The target was an RNA 2',3'-cyclic phosphodiesterase from Myxococcota, with the sequence: MPRLFIGLDLPDLVDQQLELLHGGLPGARWEGRDKLHLTLTFLGDTDGGLARAITDALGELEAPAFELELAGVGVFPPRGQPRVIWVGVRHPEPVRELKRRVDRLLTPLGIEPERRKFAPHVTLARLKRTPERRVAEFVQAHALYACLPFRVDAVRLYSSVLSRHGSKYRVEAAFPLGRGRDGADHDDPEDM

The starting design was a 63-residue minibinder, with the sequence: DDIDDSSLTLDELMDYIIQYIGFENKGAAAEEVAAAAGEEIDDSKGSDEEFHDLGVRVLEANR

Backbone model:
């Protein structure tokens, strides 16, 4: 049964910028370009009937395209043995609004949205036995890190397949943004 | 394993936690997960399952 998630792809230039951060940390497994993405919604193991329903629901998505800027290098957990290095989103409200619109389409399918505030990020590396001091130095060295802003013009449905070389992601469908003309009433959280 | 939505792999669970708890780094839940990950769970093979179970329990406790 495929594992599904809904997310945003990164342009090649942004992937290249993120790859400049690779290296210098023992025990780090840096995510390759084919795995760099911003997840909106985790779906998990999804049967074919539900997968088709999700695809049909996302076909009704209406949301404006917007600019996204990756900025701010962080660590998880924030104390103790670090396990993940990530980069955040500057001015995350457009991505939060997109996620709300996506999740609203999924609620009739029994997929309940998380009530906590969504904090978008891109995972850069997964860490095993990386010394805390080395990670702290890395984060400090990249305290002002930011990528060039880029346009988000589609949401994608991905499948994840476990292979001998780790997970592989496949784009199952893409759903364009920028349809409709509702920008005049943009004080609504549903609009950018 | 006591999570009903444990269809998340460990990597997915950590990314999920970052989305809702760890990024803001302002709630007791983020500090609790951080303390467990850094203080109680070794990075042996068994520690990944223990970390996954702990992460699930922290999410449930902070719902």
């Amino acid at each position: 049964m495929p594992r599904l998630f809904i997310g945003l792809d990164l342009p090649d230039l942004v992937d290249q910028q993120l790859e400049l951060l690779h290296g210098g940390l023992p025990g780090a497994r840096w995510e390759g370009r084919d795995k760099l993405h911003l997840t909106l919604t985790f779906l998990g193991d999804t049967d074919g009937g539900l997968a088709r329903a999700i695809t049909d629901a996302l076909g009704e998505l209406e949301a404006p395209a917007f600019e996204l800027e990756l900025a701010g290098v962080g660590v998880f957990p924030p104390r103790g043995q670090p396990r993940v290095i990530w980069v955040g989103v500057r001015h995350p409200e457009p991505v939060r609004e997109l996620k709300r619109r996506v999740d609203r389409l999924l609620t009739p399918l029994g997929i309940e949205p998380e009530r906590r505030k969504f904090a978008p990020h891109v995972t850069l590396a997964r860490l095993k036995r990386t010394p805390e001091r080395r990670v702290a130095e890395f984060v400090q060295a990249h305290a002002l890190y930011a990528c060039l802003p880029f346009r988000v013009d589609a949401v994608r449905l991905y499948s994840s397949v476990l292979s001998r070389h780790g997970s592989k992601y496949r784009v199952e469908a893409a759903f364009p943004l920028g349809r409709g003309r509702d920008g005049a009433d943009h004080d609504d959280p549903e609009d950018m | 394993d006591d999570i009903d939505d444990s269809s998340l792999t460990l990597d997915e669970l950590m990314d999920y936690i970052i989305q809702y708890i760890g990024f803001e780094n302002k709630g007791a839940a983020a500090e609790e997960v951080a303390a467990a990950a850094g203080e109680e769970i070794d990075d042996s093979k068994g520690s990944d399952e223990e970390f996954h179970d702990l992460g699930v329990r922290v999410l449930e406790a902070n719902r």

The site comprised target strands bearing Arg3, Phe42, Phe76, Arg83, Trp86 and Arg126, together with neighbouring loops. The first of the binder's three helices lay across this surface. All structures and outcomes came from computation, and none was measured experimentally. Each candidate binder was compared with the baseline, the best design up to that point.

Changing aspartate 11 to tyrosine and aspartate 43 to glutamate was predicted to lower binding. Binder Asp11, in helix 1, had formed a salt bridge with target Arg126, and loop residue Asp43 another with target Arg129. The candidate could not be placed reliably. Loss of the charge at position 11 was a plausible cause, but was not tested alone.

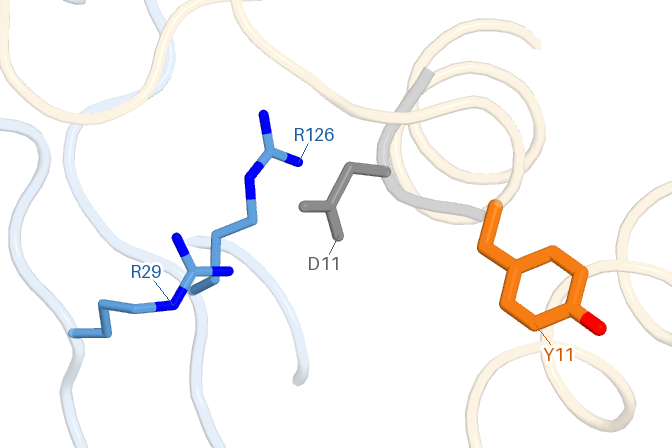
Aspartate 11 to tyrosine is overlaid on the baseline pose near target Arg29 and Arg126, with the old side chain gray, the new one orange and target residues blue. These views use one predicted model apiece and draw its polar contacts as dashes; a bond that most other predictions lack is treated as absent in the text.

For predicted binding, serine 7 to asparagine with phenylalanine 23 to alanine was inconsequential. Binder Asn7 kept a backbone hydrogen bond to target Arg3 and added contacts with target Leu43 and Gly44. In helix 2, Ala23 no longer reached target Trp86, and the salt bridge to target Arg129 also disappeared. Gains and losses may have cancelled.

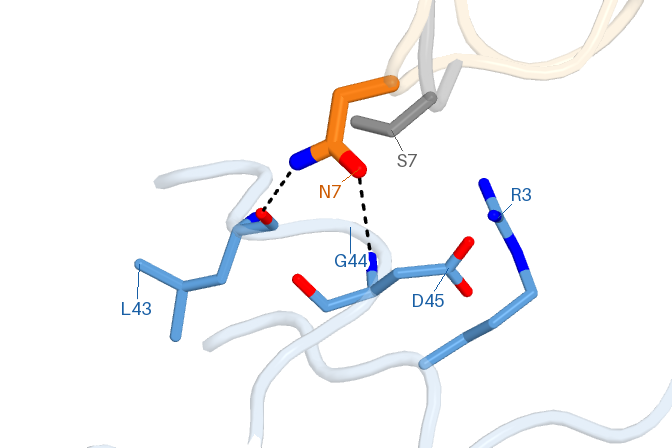
Serine 7 to asparagine is shown with target Arg3, Leu43, Gly44 and Asp45.

Following aspartate 1 to arginine and lysine 26 to phenylalanine, the modelled complex was far more stable. Neither original residue had made steady contact. Binder Arg1 now grazed target Ile111 and Glu112, while Phe26, in helix 2, packed against target Phe76 and Pro77. The pose shifted, and binder Phe51 also met target Phe76. Aromatic packing and better charge matching may both have helped. The pair entered the baseline.

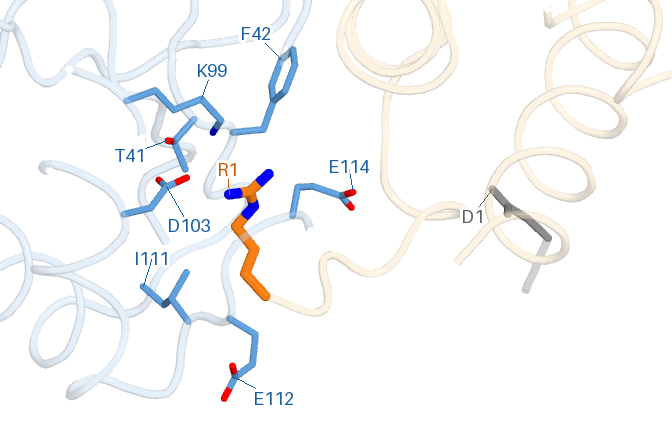
Aspartate 1 to arginine is shown near target Asp103, Ile111, Glu112 and Glu114, with the earlier binder overlaid on the new pose.

Binding under isoleucine 17 to tyrosine and tyrosine 20 to valine was predicted to be impaired. In helix 1, position 17 still lay against target Phe76, but Val20 lacked the reach and hydroxyl with which tyrosine had packed against and hydrogen-bonded to target Lys99. That loss offered a likely explanation, although the added bulk at position 17 could also have mattered.

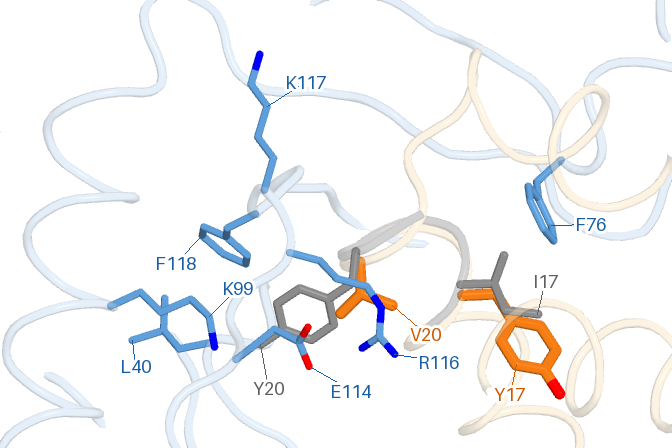
Tyrosine 20 to valine and isoleucine 17 to tyrosine are shown with target Phe76, Lys99, Glu114 and Arg116.

When the binder took on aspartate 43 to asparagine and leucine 59 to tyrosine, the computed result was a large loss of binding. Binder Asp43 had rested against target Gly80, and Leu59, in helix 3, had only brushed target Arg116. No dependable pose emerged, and these modest contacts did not explain so large an effect.

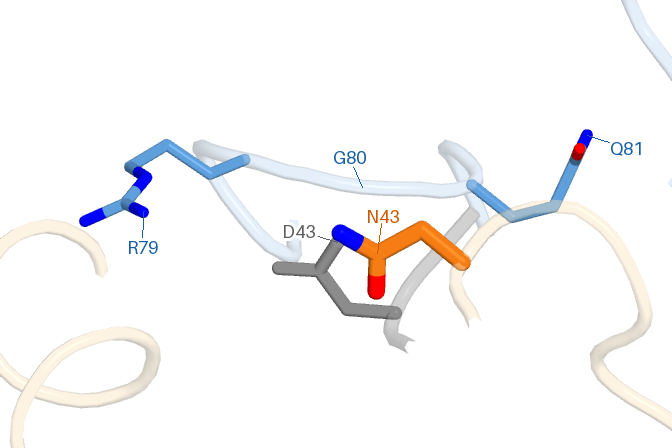
Aspartate 43 to asparagine is shown with target Arg79, Gly80 and Gln81.

With arginine 1 to leucine and isoleucine 17 to valine applied, predicted binding stayed about level. Binder Leu1 packed against target Leu50 and made a backbone hydrogen bond with target Gly110, while the smaller Val17 still reached target Phe76. The loss of a salt bridge from binder Arg63 to target Glu114 may have offset the gains. The baseline was kept.

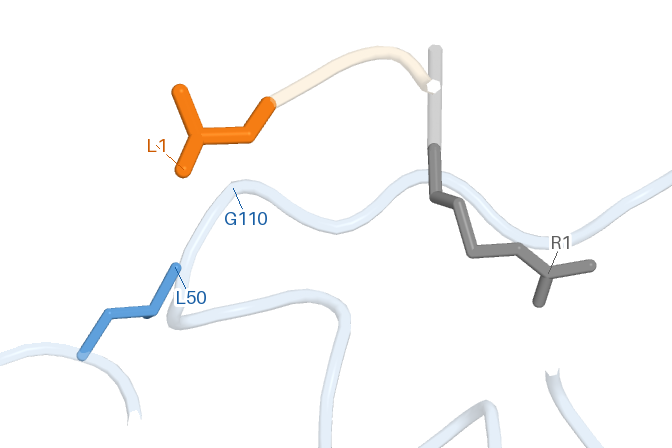
Arginine 1 to leucine is shown with target Leu50 and Gly110, with the earlier binder overlaid on the new pose.

For modelled binding, aspartate 43 to leucine was beneficial. This binder loop residue exchanged packing against target Gly80 for a backbone-to-backbone hydrogen bond with target Gln81. Because the bond did not involve the side chain, leucine may have acted by changing how the loop sat. The substitution was carried forward.

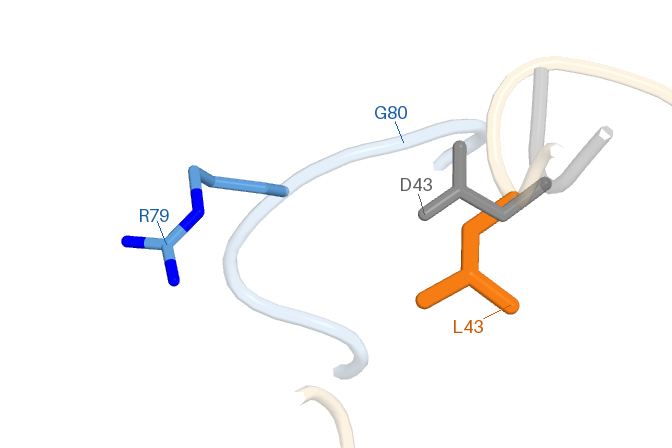
Aspartate 43 to leucine is shown with target Arg79 and Gly80.

After aspartate 2 to arginine and isoleucine 3 to leucine, the complex was predicted to be more stable. Binder position 2, previously without steady contact, now lay against target Glu112, with which binder Arg1 gained a backbone hydrogen bond. Binder Leu3 touched target Phe42 and Leu43 more lightly than isoleucine had. Replacing an acid with a base beside a glutamate was a plausible advantage, though not an isolated one. Both substitutions were retained.

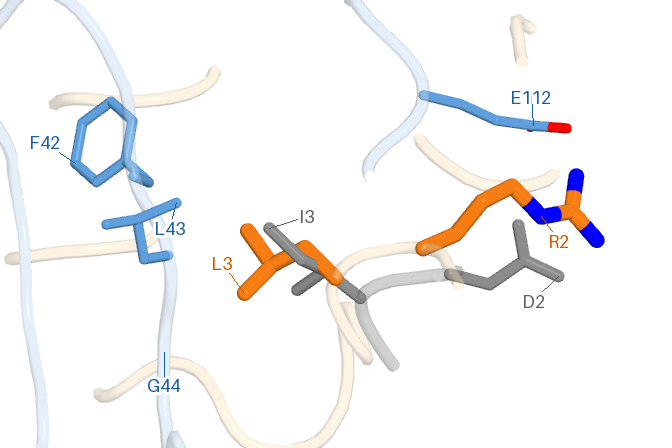
Isoleucine 3 to leucine and aspartate 2 to arginine are shown with target Phe42, Leu43, Gly44 and Glu112.

Computed binding under threonine 9 to valine and glutamate 12 to tryptophan was severely impaired. Binder position 9 made no steady contact in either form. In helix 1, Trp12 packed against target Arg3, Phe5, Phe42 and Ser160 but gave up the salt bridge to Arg3. Binder Arg1 also lost its hold on target Asp45, Leu50 and Gly110. The new packing apparently could not make up for these losses.

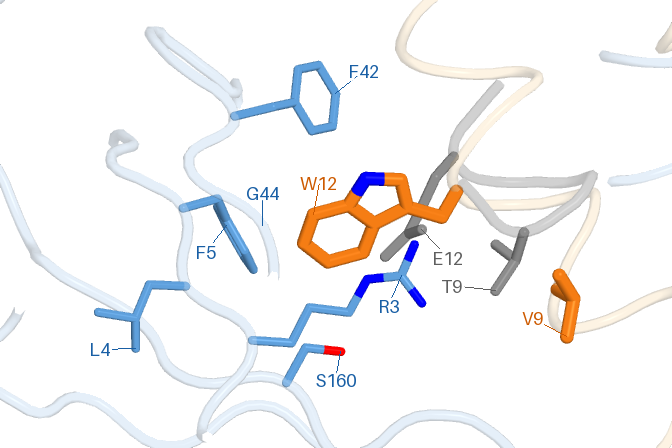
Glutamate 12 to tryptophan and threonine 9 to valine are shown with target Arg3, Phe5, Phe42 and Ser160.

Changing aspartate 48 to threonine resulted in a large predicted loss of binding. Binder Asp48, in helix 3, had formed salt bridges with target Arg83 and Lys128, whereas neutral threonine made no lasting contact. As the only substitution, it pointed to the value of a negative charge beside this basic patch.

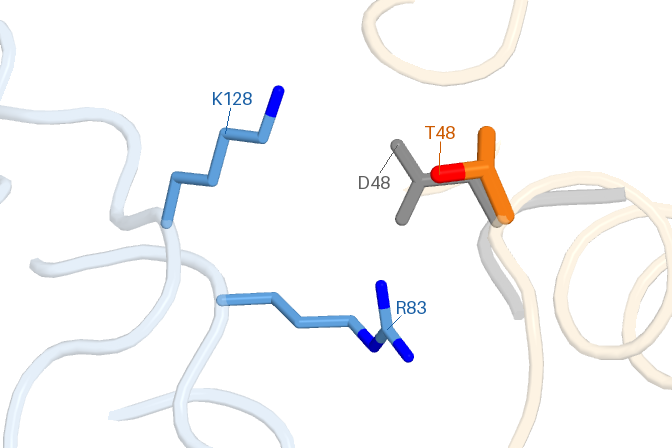
Aspartate 48 to threonine is shown with target Arg83 and Lys128.

When serine 7 to asparagine and leucine 43 to valine were applied, modelled binding went down. Binder Asn7 made a backbone hydrogen bond to target Arg3, but Val43 lost the one to target Gln81. Since Asn7 had appeared earlier in a neutral pair, valine was the likelier cause, perhaps because its branching close to the backbone constrained the loop.

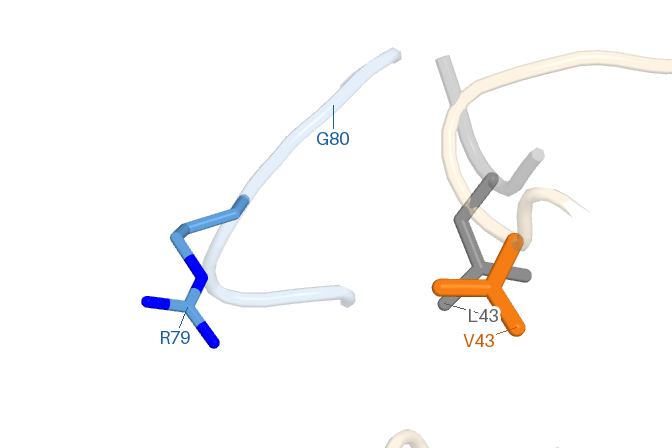
Leucine 43 to valine is shown with target Arg79 and Gly80.

For predicted binding, leucine 3 to valine with arginine 63 to glutamate was harmful. Binder Val3 packed against target Phe42 and Leu43. The terminal Glu63 gained a salt bridge with target Arg116 but also sat near the like charge of target Glu114. That repulsion may have contributed, as may a lost hydrogen bond from binder Tyr20 to the backbone of target Leu40.

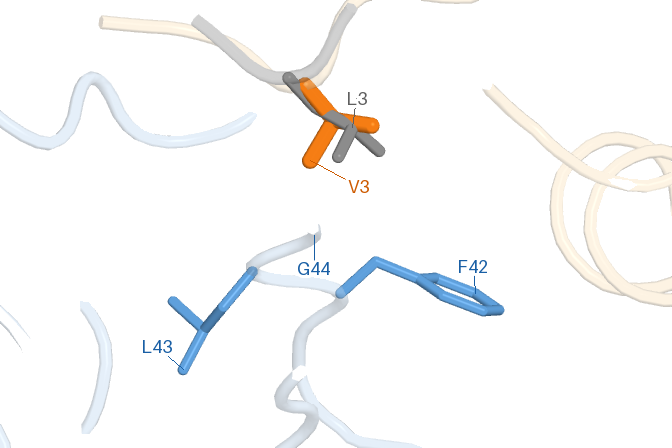
Leucine 3 to valine is shown with target Phe42, Leu43 and Gly44.

Following isoleucine 17 to valine and phenylalanine 51 to serine, the computed complex was far less stable. Binder Phe51, in helix 3, had packed against target Phe76 and Arg83, whereas serine offered only a hydrogen bond to the arginine. Binder Val17 kept its contact with target Phe76 and had been tolerated in an earlier pair, so the missing ring probably mattered more.

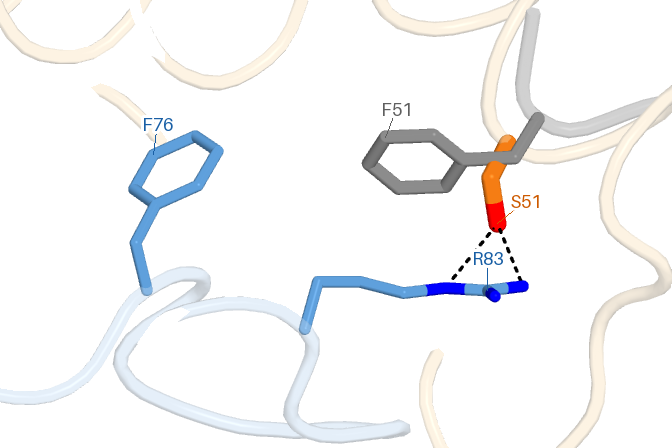
Phenylalanine 51 to serine is shown with target Phe76 and Arg83.

Binding under serine 44 to aspartate and serine 47 to aspartate was predicted to be impaired. These binder loop serines had only skimmed target Gly80, Gln81 and Arg83. Binder Asp47 formed no salt bridge with target Arg83, and Asp44 lay near target Glu132, suggesting that the added charges brought repulsion without compensation.

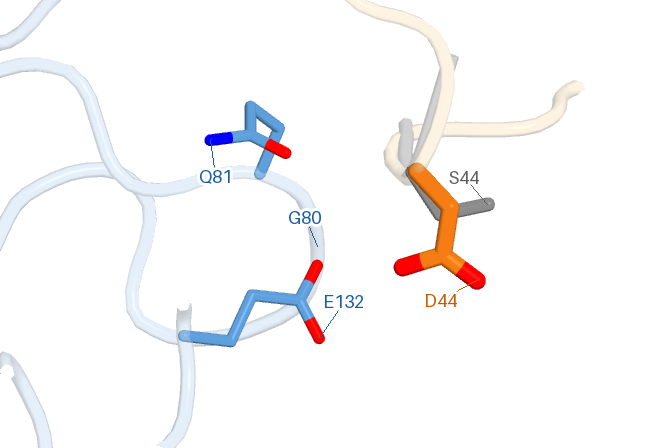
Serine 44 to aspartate is shown with target Gly80, Gln81 and Glu132.

When the binder took on phenylalanine 23 to glutamate and glycine 46 to methionine, the result was an improvement in predicted binding. Binder Glu23 still packed against target Phe76 and Trp86, though no longer Pro78, and loop residue Met46 made a backbone hydrogen bond to target Arg83. Farther away, binder Leu3, Leu8 and Glu12 settled against target Phe42 as binder Tyr16 left it. The gain could not be assigned to either substitution, and both joined the baseline.

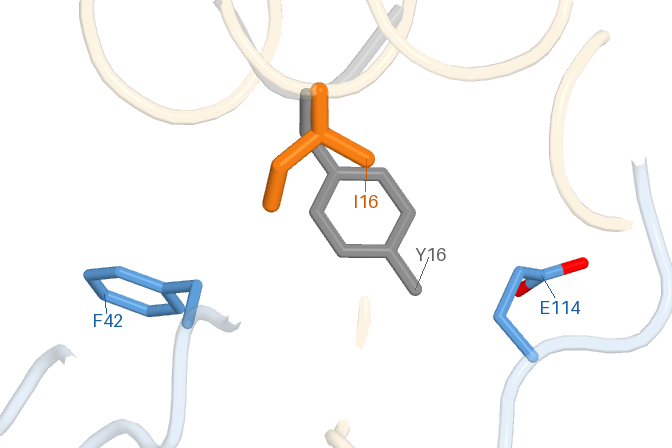
Tyrosine 16 to isoleucine is shown with target Phe42 and Glu114.



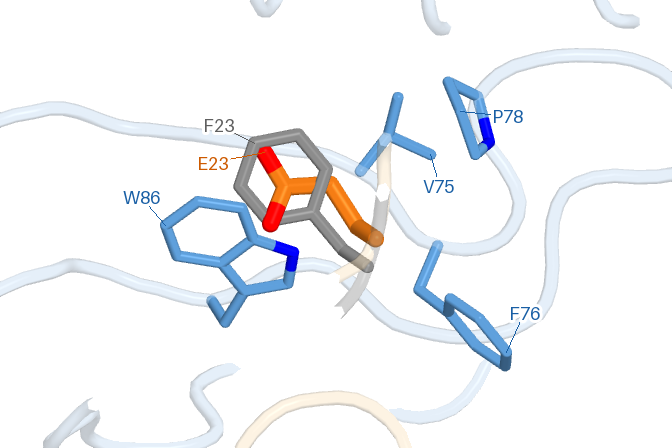
Phenylalanine 23 to glutamate is shown with target Val75, Phe76, Pro78 and Trp86.

Just before that pair, tyrosine 16 to isoleucine had been applied to the preceding baseline, and predicted binding had gone down. In helix 1, Ile16 preserved the packing against target Phe42 but could not hydrogen-bond to target Glu114. A hydrophobic side chain alone therefore seemed insufficient, and tyrosine was kept.

For computed binding, aspartate 5 to phenylalanine with glutamate 23 to proline was beneficial. Binder Phe5 lightly touched target Glu114 and Arg116, where aspartate had made no steady contact. Binder Pro23 stayed against target Trp86, and its neighbour Glu24 gained packing with target Pro78. Proline may have suited the start of helix 2, although its effect was not separated from that of Phe5. Both were carried forward.

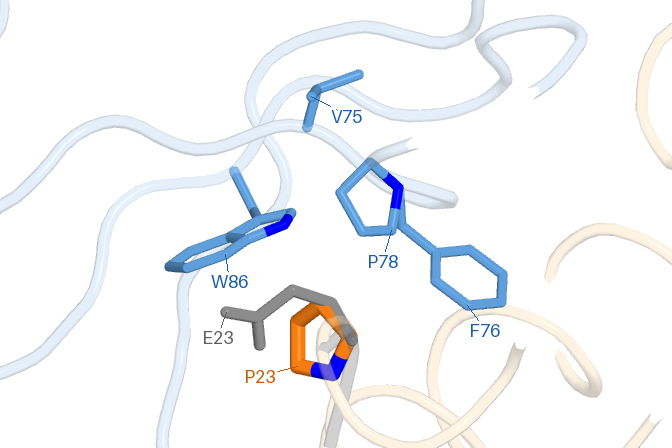
Glutamate 23 to proline is shown with target Val75, Phe76, Pro78 and Trp86.

Following isoleucine 17 to tyrosine and isoleucine 18 to leucine, the modelled complex was less stable. Both helix 1 positions still met target Phe76, but Leu18 traded target Val84 for Trp86, and binder Gln19 lost its packing against target His121. The helix may have fitted less closely, and either substitution could have been responsible.

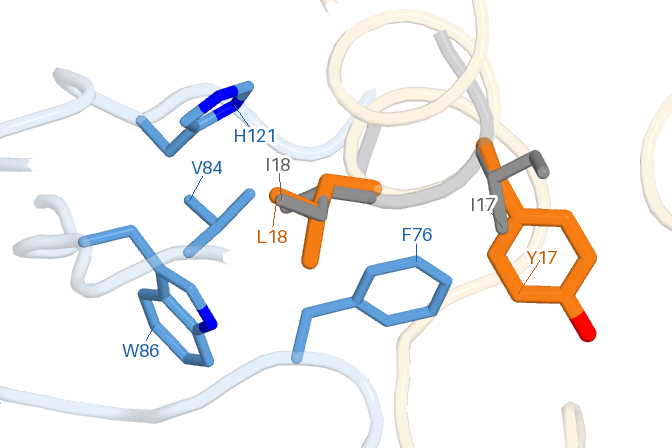
Isoleucine 18 to leucine and isoleucine 17 to tyrosine are shown with target Phe76, Val84, Trp86 and His121.

The best design carried Arg1, Arg2, Leu3, Phe5, Pro23, Phe26, Leu43 and Met46. Its interface was modelled with confidence, and it was predicted to bind far better than the starting design. Its sequence was: RRLDFSSLTLDELMDYIIQYIGPENFGAAAEEVAAAAGEEIDLSKMSDEEFHDLGVRVLEANR

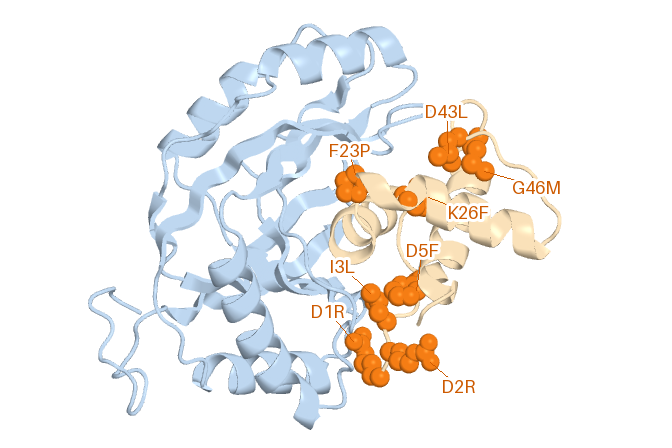
The whole final complex is shown with the target pale blue, the binder pale orange and the side chains that differ from the start as orange spheres.

Overall, the predictions favored acidic binder residues facing the target's arginines: Asp11 and Asp15 at target Arg126, Glu12 at target Arg3 and, with the most direct support, Asp48 at target Arg83. They favored hydrophobic cover for target Phe76, supplied by binder Met14, Ile17, Ile18, Phe26 and Phe51. Tyrosines at binder positions 16 and 20 combined packing with hydrogen bonds to target Glu114 and Lys99, respectively, while binder Gln19 bonded to the target backbone. At the edges, the preferred binder had a basic amino terminus near target Glu112, proline at position 23 and leucine at position 43. The predictions disfavored candidates that removed the acids at binder positions 11, 12 or 48, replaced the rings at 16, 20 or 51 with smaller side chains, put tyrosine at 17, or added acids near target Glu114 or Glu132, although most of these changes were examined only in pairs.